A phenylalanine on a helix near the C-terminus marked the binding site of the target, a DUF2513 domain-containing protein from Gammaproteobacteria. Together with nearby leucines it formed a nonpolar patch edged by lysines, beside a second helix that presented alanines and a glutamate.

Target sequence: MRTDIDYLRGLLGVFLNTEDPFVNTDEMDAAGYDITSPKGIHHYHLLAEQGFISDYKLRRSPEYLGLLYNMNGIQKVPHHTLRLTAEGMAFAQTLEEPSVFEKLKSFSDAPLDVLKDVGGDIFKSILKKRLGIE

Starting design, a 70-residue minibinder: MSEEERQAELAEVREIIAALERYLALGPRISRRERRELLSYYGIFIAQYARVAGLDPDESYAAALARRSN

Predicted complex (target, then binder):
Amino acid sequence: MRTDIDYLRGLLGVFLNTEDPFVNTDEMDAAGYDITSPKGIHHYHLLAEQGFISDYKLRRSPEYLGLLYNMNGIQKVPHHTLRLTAEGMAFAQTLEEPSVFEKLKSFSDAPLDVLKDVGGDIFKSILKKRLGIE
Amino acid sequence: MSEEERQAELAEVREIIAALERYLALGPRISRRERRELLSYYGIFIAQYARVAGLDPDESYAAALARRSN
Repeated sequence: MRTDIDYLRGLLGVFLNTEDPFVNTDEMDAAGYDITSPKGIHHYHLLAEQGFISDYKLRRSPEYLGLLYNMNGIQKVPHHTLRLTAEGMAFAQTLEEPSVFEKLKSFSDAPLDVLKDVGGDIFKSILKKRLGIE
Repeated sequence: MSEEERQAELAEVREIIAALERYLALGPRISRRERRELLSYYGIFIAQYARVAGLDPDESYAAALARRSN
């Protein structure tokens, strides 16, 4: 399954758009992001692999991320509290820049770590110009 | 990442952090919305600096934002 940058932006946006620093698994569902669907699993695992998501105590091991792996497949823990790590917040904010988002959409076959690095470089360039350092 | 690349990254991020600090120091001359946006960027680059420098990015992020909130 290809990385869908629009899906990632939307999923991460759930965390950016709450006044509460935490989002539970039910809130992600209500926003249209079922992390047990094939698309949801793929993208959620990518985010977890990069260390962007944790529980409320910044624990990142798979058992803390609201998924259960058992004989019936992958199941969601209801009401499970999640947050973005500092690096997850950074990537989420990077995708909110329209020129970064549009550029990353053109790299649909790239791994997430490459998308993160490219997006970060573009964002740094934009910000340096806005701050008058370039 | 080579040591040369690491030092170049630290220098670049430090320059951005310094610029953000200068803008944040304007205090009431910037809007509440502008300040919130600048603090968001500040937290991002503090965390990036910490990661490259071998510090805990999450602790650095939280400490930086708490200090600037008051």

None of these binders was made or tested, so all structures and binding effects are predictions.

At the start, binder helix 1 lay along the target's Lys124, Lys128, Leu131 and Ile133. Helix 2 covered the target's Phe123 and Leu127 and the stretch from Glu87 to Gln93, while helix 3 reached its Arg60 and Ala86. Each step was made from the baseline, the best design up to that point, and compared with it.

The first step was Ser40→Thr, on binder helix 2. It was predicted to help binding. Serine had hydrogen-bonded to the target's Gln93, whereas threonine packed against both Gln93 and Met89, and the binder's Ile44 also reached Met89. The added methyl group may have made nonpolar contact worth more than the hydrogen bond. Thr40 entered the baseline.

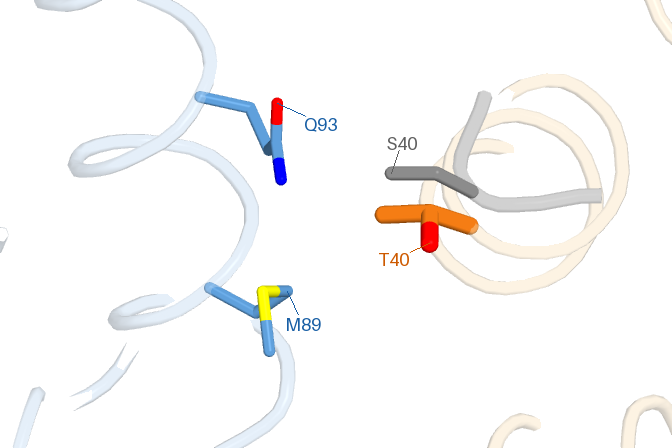
Ser40→Thr is shown with the old side chain in gray, the new one in orange, and the target's Met89 and Gln93 in blue. Each close-up shows one of several predicted models, with close polar atoms joined by dashes; the text counts only contacts that most of the models share.

The outcome of Tyr41→Ala, on helix 2, was a large loss of predicted binding. The tyrosine had rested on the target's Phe123 and Leu127, but alanine reached only Leu127. Farther off, the binder's Asp58 lost contact with the target's Leu58. A methyl group was probably too small to cover the nonpolar patch, and Tyr41 stayed.

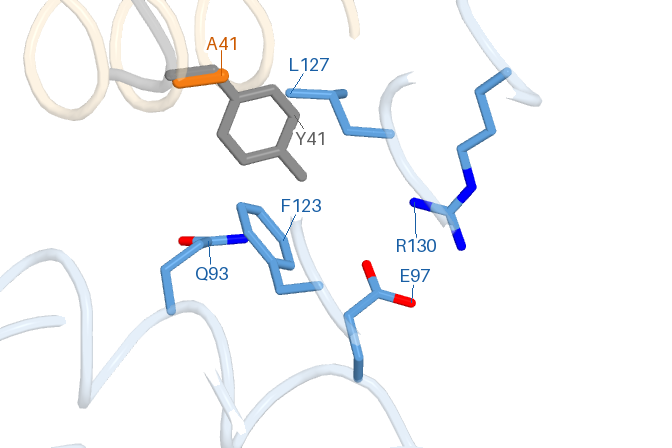
Tyr41→Ala is shown near the target's Phe123, Leu127 and Arg130.

Modelling suggested that Ile16→Leu, on helix 1, hindered recognition of the target. Leucine kept isoleucine's packing against the target's Lys124 and Lys128 and added Leu127 and Ile133, while the binder's Asp58 shifted from the target's Leu58 to Thr85. These broader contacts did not explain the decline. Ile16 was retained.

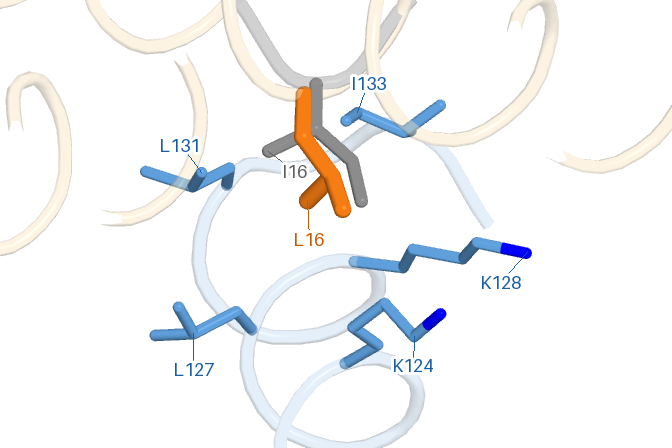
Ile16→Leu is shown among the target's Lys124, Leu127, Lys128, Leu131 and Ile133.

After Phe45→Ile and Arg51→Glu, both on helix 2, the binder was expected to bind more loosely. Isoleucine kept the ring's contacts with the target's Phe123 and Leu127 but not with Lys124. Position 51 exchanged a salt bridge to the target's Glu87 for one to Lys116, which put it near the like charge of Asp117. Among other shifts, the binder's Glu9 came close to the target's Asp121. Repulsion may have contributed, but this step could not separate the mutations, and neither was kept.

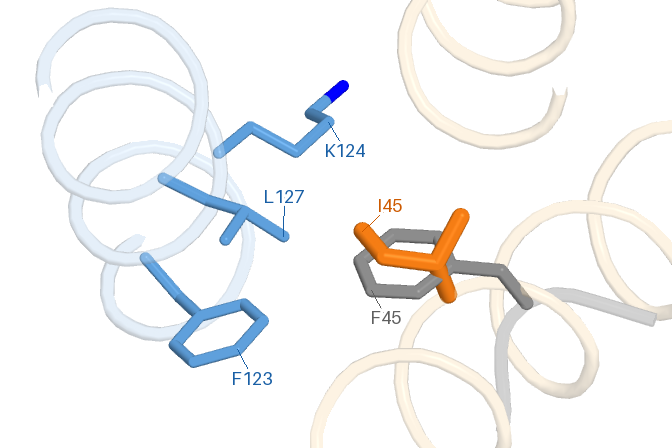
Phe45→Ile is shown against the target's Phe123, Lys124 and Leu127.

Under Ala47→Trp, on helix 2, computed affinity went down. Alanine had only grazed the target's Ala86, and tryptophan lay against both Ala86 and Glu87. However, the binder's Arg51 lost its salt bridge to that glutamate, and its Ile44 and Phe45 lost the target's Gln93 and Phe123, respectively. The bulky ring seemed to gain its contacts by displacing its neighbours, and it was dropped.

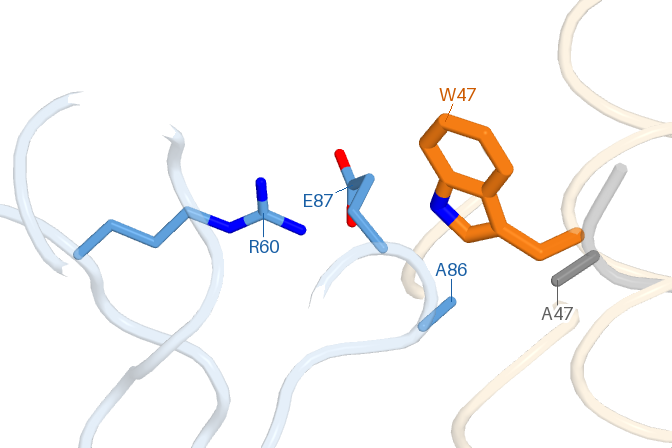
Ala47→Trp is shown beside the target's Arg60, Ala86 and Glu87.

With Glu15→Lys and Ile44→Val applied, predicted binding was reduced. On helix 1, Glu15 had leaned on the target's Ile133, which lysine scarcely reached. On helix 2, the shorter valine held the target's Met89 and Ala90 but let go of Gln93. Either loss of packing could have mattered, as could extra positive charge near a lysine-rich target helix. The baseline stood.

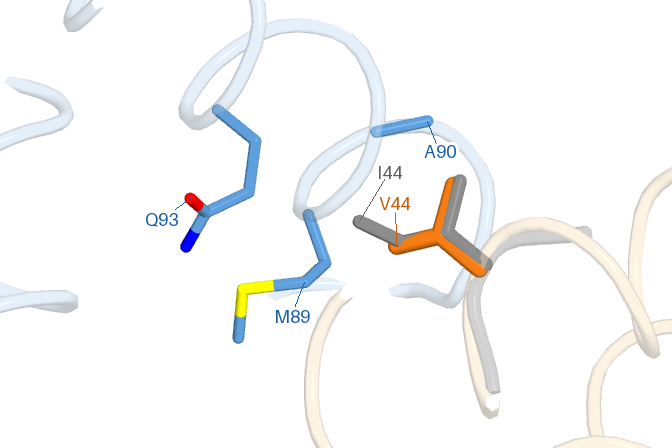
Ile44→Val is shown with the target's Met89, Ala90 and Gln93.

Next came Glu12→Asn on helix 1 with Asp58→Glu on helix 3. The pair was predicted to hurt binding. Glu12 had formed salt bridges with the target's Lys124 and Lys128, whereas neutral asparagine offered only a hydrogen bond to Lys128. Glutamate at 58 preserved the links to the target's Arg60 and the Ala86 backbone, added a salt bridge to Arg83, and packed against Thr85 and Ala86 instead of Leu58. Lost charge pairing at position 12 was a plausible cause, though it was not isolated. Both mutations were set aside.

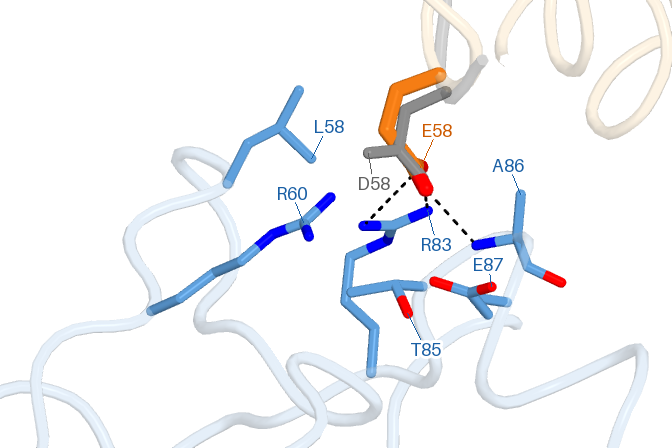
Asp58→Glu is shown among the target's Leu58, Arg60, Arg83, Thr85 and Ala86.

The outcome of Tyr41→Ile with Ile44→Lys was a steep loss of modelled binding. The original helix 2 residues had together covered the target's Phe123, Leu127, Met89, Ala90 and Gln93. The variant could not be placed reliably on the target, so its contacts were unknown. Burying a lysine's charge on a largely nonpolar surface would be costly, but replacing the tyrosine could also have contributed. Neither went forward.

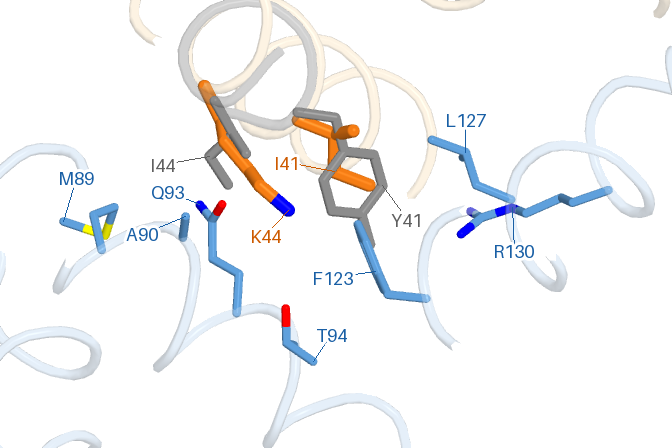
Tyr41→Ile and Ile44→Lys are shown with the target's Met89, Ala90, Gln93, Phe123 and Leu127.

Modelling suggested that Arg51→Glu alone hindered recognition of the target. The salt bridge with the target's Glu87 gave way to a close approach of negative charges, and the binder's Asp58 also ended up near that glutamate. This charge reversal could therefore have been enough to account for the earlier loss alongside Phe45→Ile. Arg51 stayed.

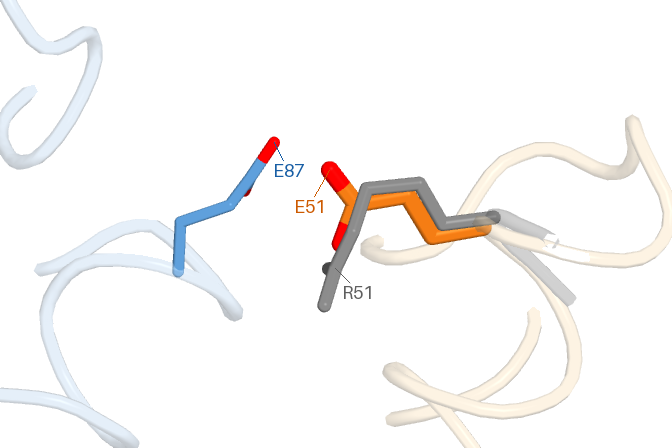
Arg51→Glu is shown opposite the target's Glu87.

After Tyr41→Leu, the binder was expected to bind about as before. Leucine gave up the target's Leu127 but kept Phe123, the reverse of what alanine had done. That contrast suggested that position 41 needed enough nonpolar bulk to reach Phe123, and that an aromatic ring was optional. With no clear gain, the baseline kept tyrosine.

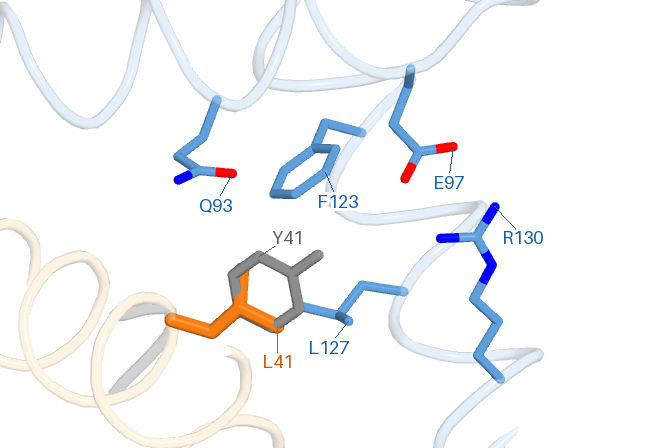
Tyr41→Leu is shown near the target's Phe123, Leu127 and Arg130.

Under Phe45→Ala, computed affinity fell sharply. Phenylalanine had spanned the target's Phe123, Lys124 and Leu127, and no dependable bound arrangement emerged for the alanine variant. Removing so much side chain probably hollowed out the nonpolar centre of the interface. The mutation was discarded.

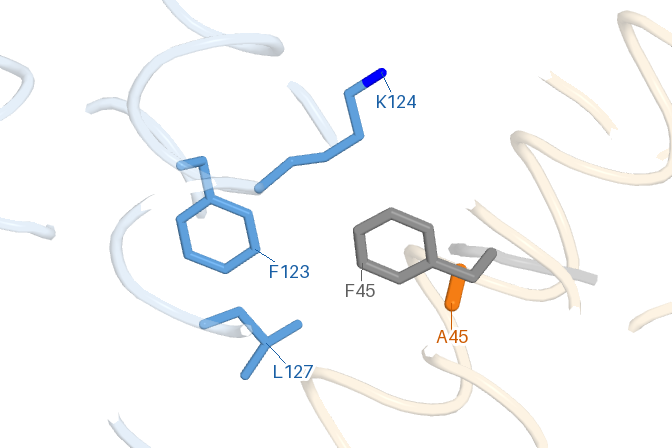
Phe45→Ala is shown with the target's Phe123, Lys124 and Leu127.

With Tyr23→Lys and Ala47→Val applied, predicted binding was enhanced. On helix 1, lysine lay against the target's Leu131 as tyrosine had. Valine turned alanine's glancing contact into packing against the target's Ala86, Glu87 and Ala90 and, unlike tryptophan, spared the salt bridge made by the binder's Arg51. The binder's Tyr41 gained a hydrogen bond to the target's Arg130, and its Ile44 and Pro57 reached the target's Phe123 and Glu87, respectively, although its Ile44 and Tyr61 left the target's Met89. A modest increase in size at 47 seemed to suit the space, but the credit belonged to the pair. Both joined the baseline.

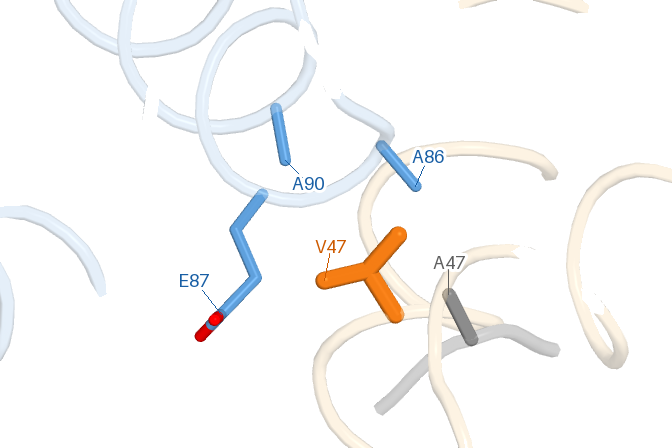
Ala47→Val is shown against the target's Ala86, Glu87 and Ala90.

The following step combined Val13→Leu with Phe45→Ile. It was predicted to help binding. Position 13, on helix 1, only brushed the target's Lys124 before and after. Ile45 held the target's Phe123 and Leu127 while releasing Lys124, and the binder's Ile16 now reached Leu127 too. A branched aliphatic residue could apparently stand in for the ring where alanine could not, though the contacts did not reveal which mutation produced the gain. Both were carried forward.

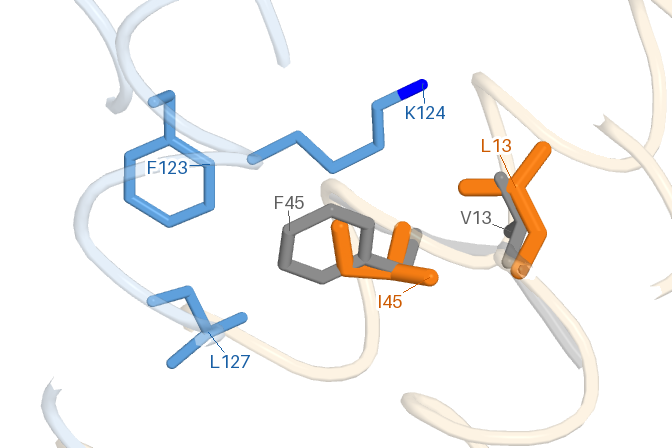
Val13→Leu and Phe45→Ile are shown with the target's Phe123, Lys124 and Leu127.

The outcome of Asp58→Leu was a large loss of predicted binding. Aspartate had paired with the target's Arg60, hydrogen-bonded to the backbone of its Ala86 and packed against its Leu58. The new leucine could supply neither polar interaction and merely skimmed the surface, and the binder's Tyr61 lost its hold on the target's Ala86. This edge of the site appeared to call for a carboxylate, and Asp58 stayed.

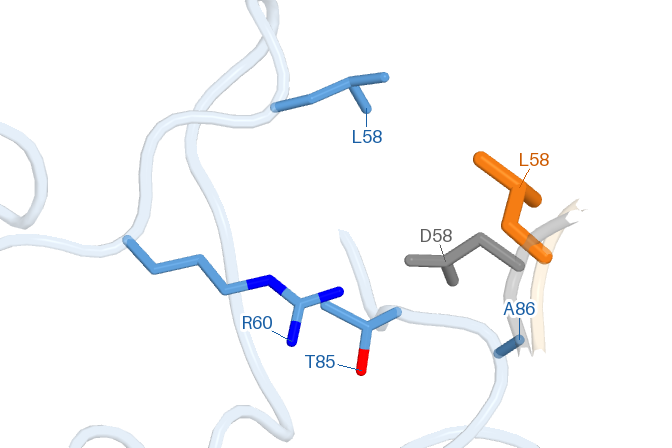
The binder's Asp58→Leu is shown near the target's Leu58, Arg60, Thr85 and Ala86.

Modelling suggested that Lys23→Phe with Ile44→Leu severely hindered recognition. Phenylalanine still met the target's Leu131, and leucine met Ala90, Gln93 and Phe123 just as isoleucine had. With the partners unchanged, the contacts offered no explanation. Neither mutation was adopted.

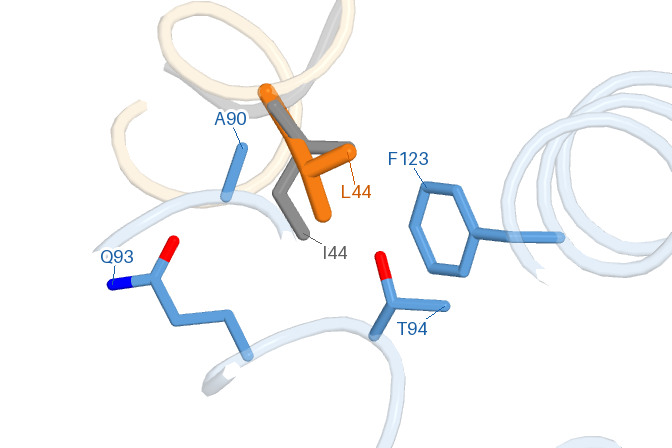
Ile44→Leu is shown among the target's Ala90, Gln93, Thr94 and Phe123.

After Tyr61→Ala, on helix 3, the binder was expected to bind much as before. Tyrosine had packed against the target's Ala86, which alanine hardly touched. That peripheral contact seemed to contribute little, in contrast to the side chain at 41. The baseline was left unchanged.

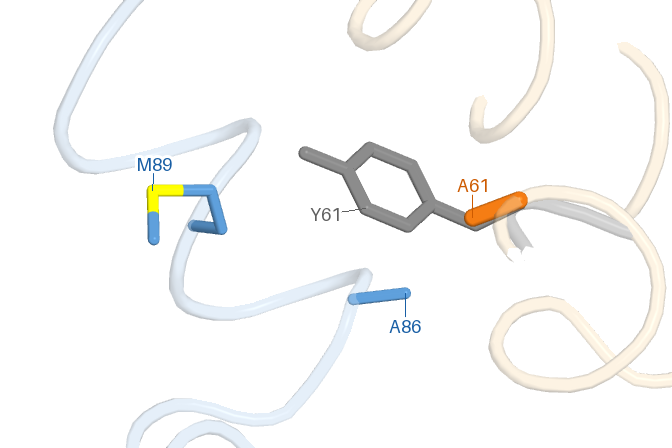
Tyr61→Ala is shown beside the target's Ala86 and Met89.

Under Glu12→Asp and Asp58→Gly, computed affinity went down. Asp12 kept the salt bridges to the target's Lys124 and Lys128 but no longer packed against them. Glycine at 58 gave up the interactions with the target's Arg60, Leu58 and Ala86 backbone, and the binder's Arg51 switched from the target's Glu87 to Asp117. The missing carboxylate at 58 looked the likelier cause, and the pair was dropped.

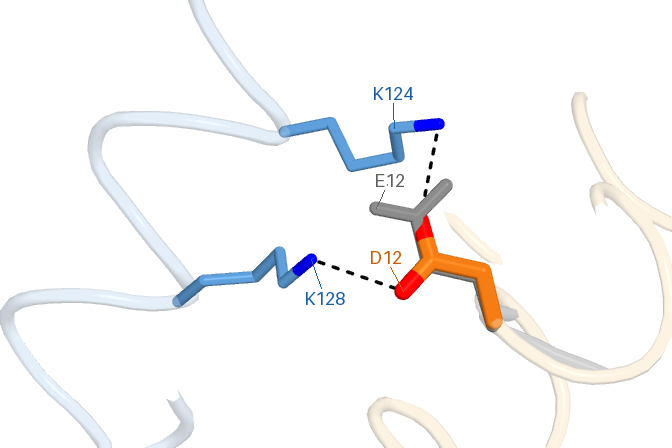
Glu12→Asp is shown with the target's Lys124 and Lys128.

With Glu15→Lys and Ile44→Leu applied, modelled binding was reduced. Lysine again drew away from the target's Ile133, while leucine retained Ala90, Gln93 and Phe123. Each mutation had appeared in another unfavorable pair but never alone, so either could have been responsible. Glu15 and Ile44 remained.

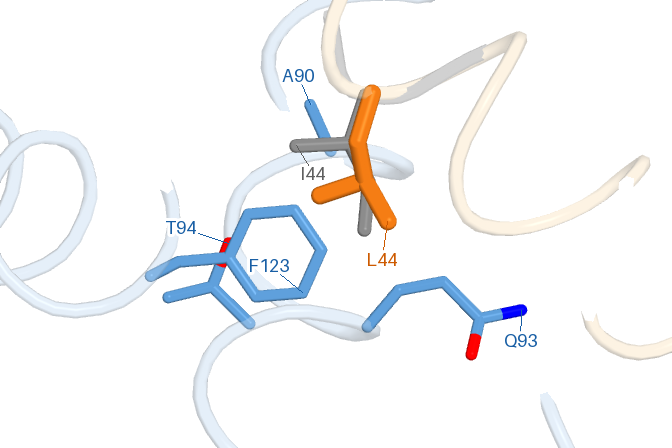
Ile44→Leu is shown facing the target's Ala90, Gln93, Thr94 and Phe123.

Then came Glu12→Asp on its own. It made no real difference to predicted binding. The shorter side chain lost its packing against the target's Lys124 and Lys128 but kept the salt bridges, suggesting that charge mattered more than length here. It also pointed to Asp58→Gly as the source of the loss when the two were combined. Glu12 stayed in the baseline.

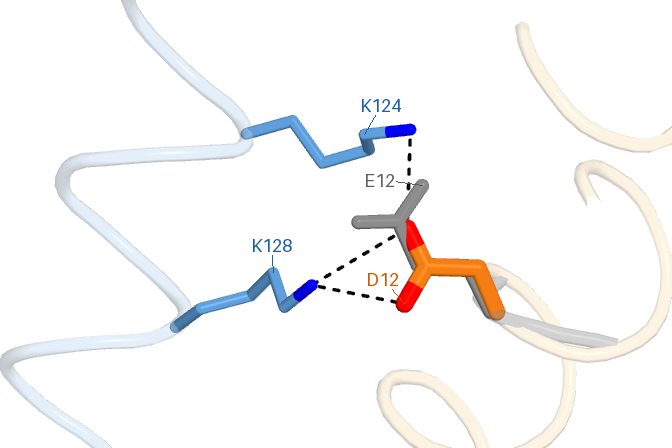
Glu12→Asp is shown beside the target's Lys124 and Lys128.

The best design of the series carried Val13→Leu, Tyr23→Lys, Ser40→Thr, Phe45→Ile and Ala47→Val. It ranked far above the start in predicted binding, and its interface was modelled with confidence.

Final sequence: MSEEERQAELAELREIIAALERKLALGPRISRRERRELLTYYGIIIVQYARVAGLDPDESYAAALARRSN

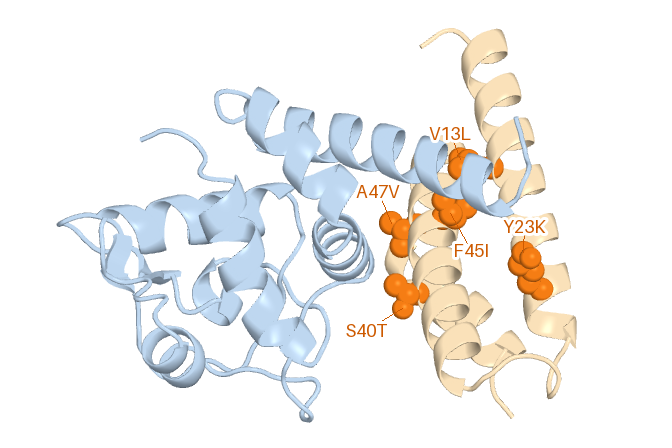
The whole final complex is shown with the target in pale blue, the binder in pale orange, and the side chains that differ from the start as orange spheres.

The predictions favored a nonpolar face on binder helix 2, with substantial side chains over the target's Phe123 and Leu127: tyrosine or leucine at 41, and isoleucine or phenylalanine at 45. Threonine was preferred to serine at 40, and isoleucine to leucine at 16 on helix 1. Val47 with Lys23, and Ile45 with Leu13, were favored as pairs. Isoleucine remained the safest choice at 44, although its replacements were only ever tried alongside other mutations. Position 61 tolerated the loss of its ring.

Around that core, the predictions favored complementary charges: an acidic residue at binder position 12 for the target's Lys124 and Lys128, arginine at 51 for its Glu87, and aspartate at 58 for its Arg60 and Ala86 backbone. They disfavored alanine at 41 or 45, a residue as bulky as tryptophan at 47, a negative charge at 51, and the removal of the carboxylate at 58.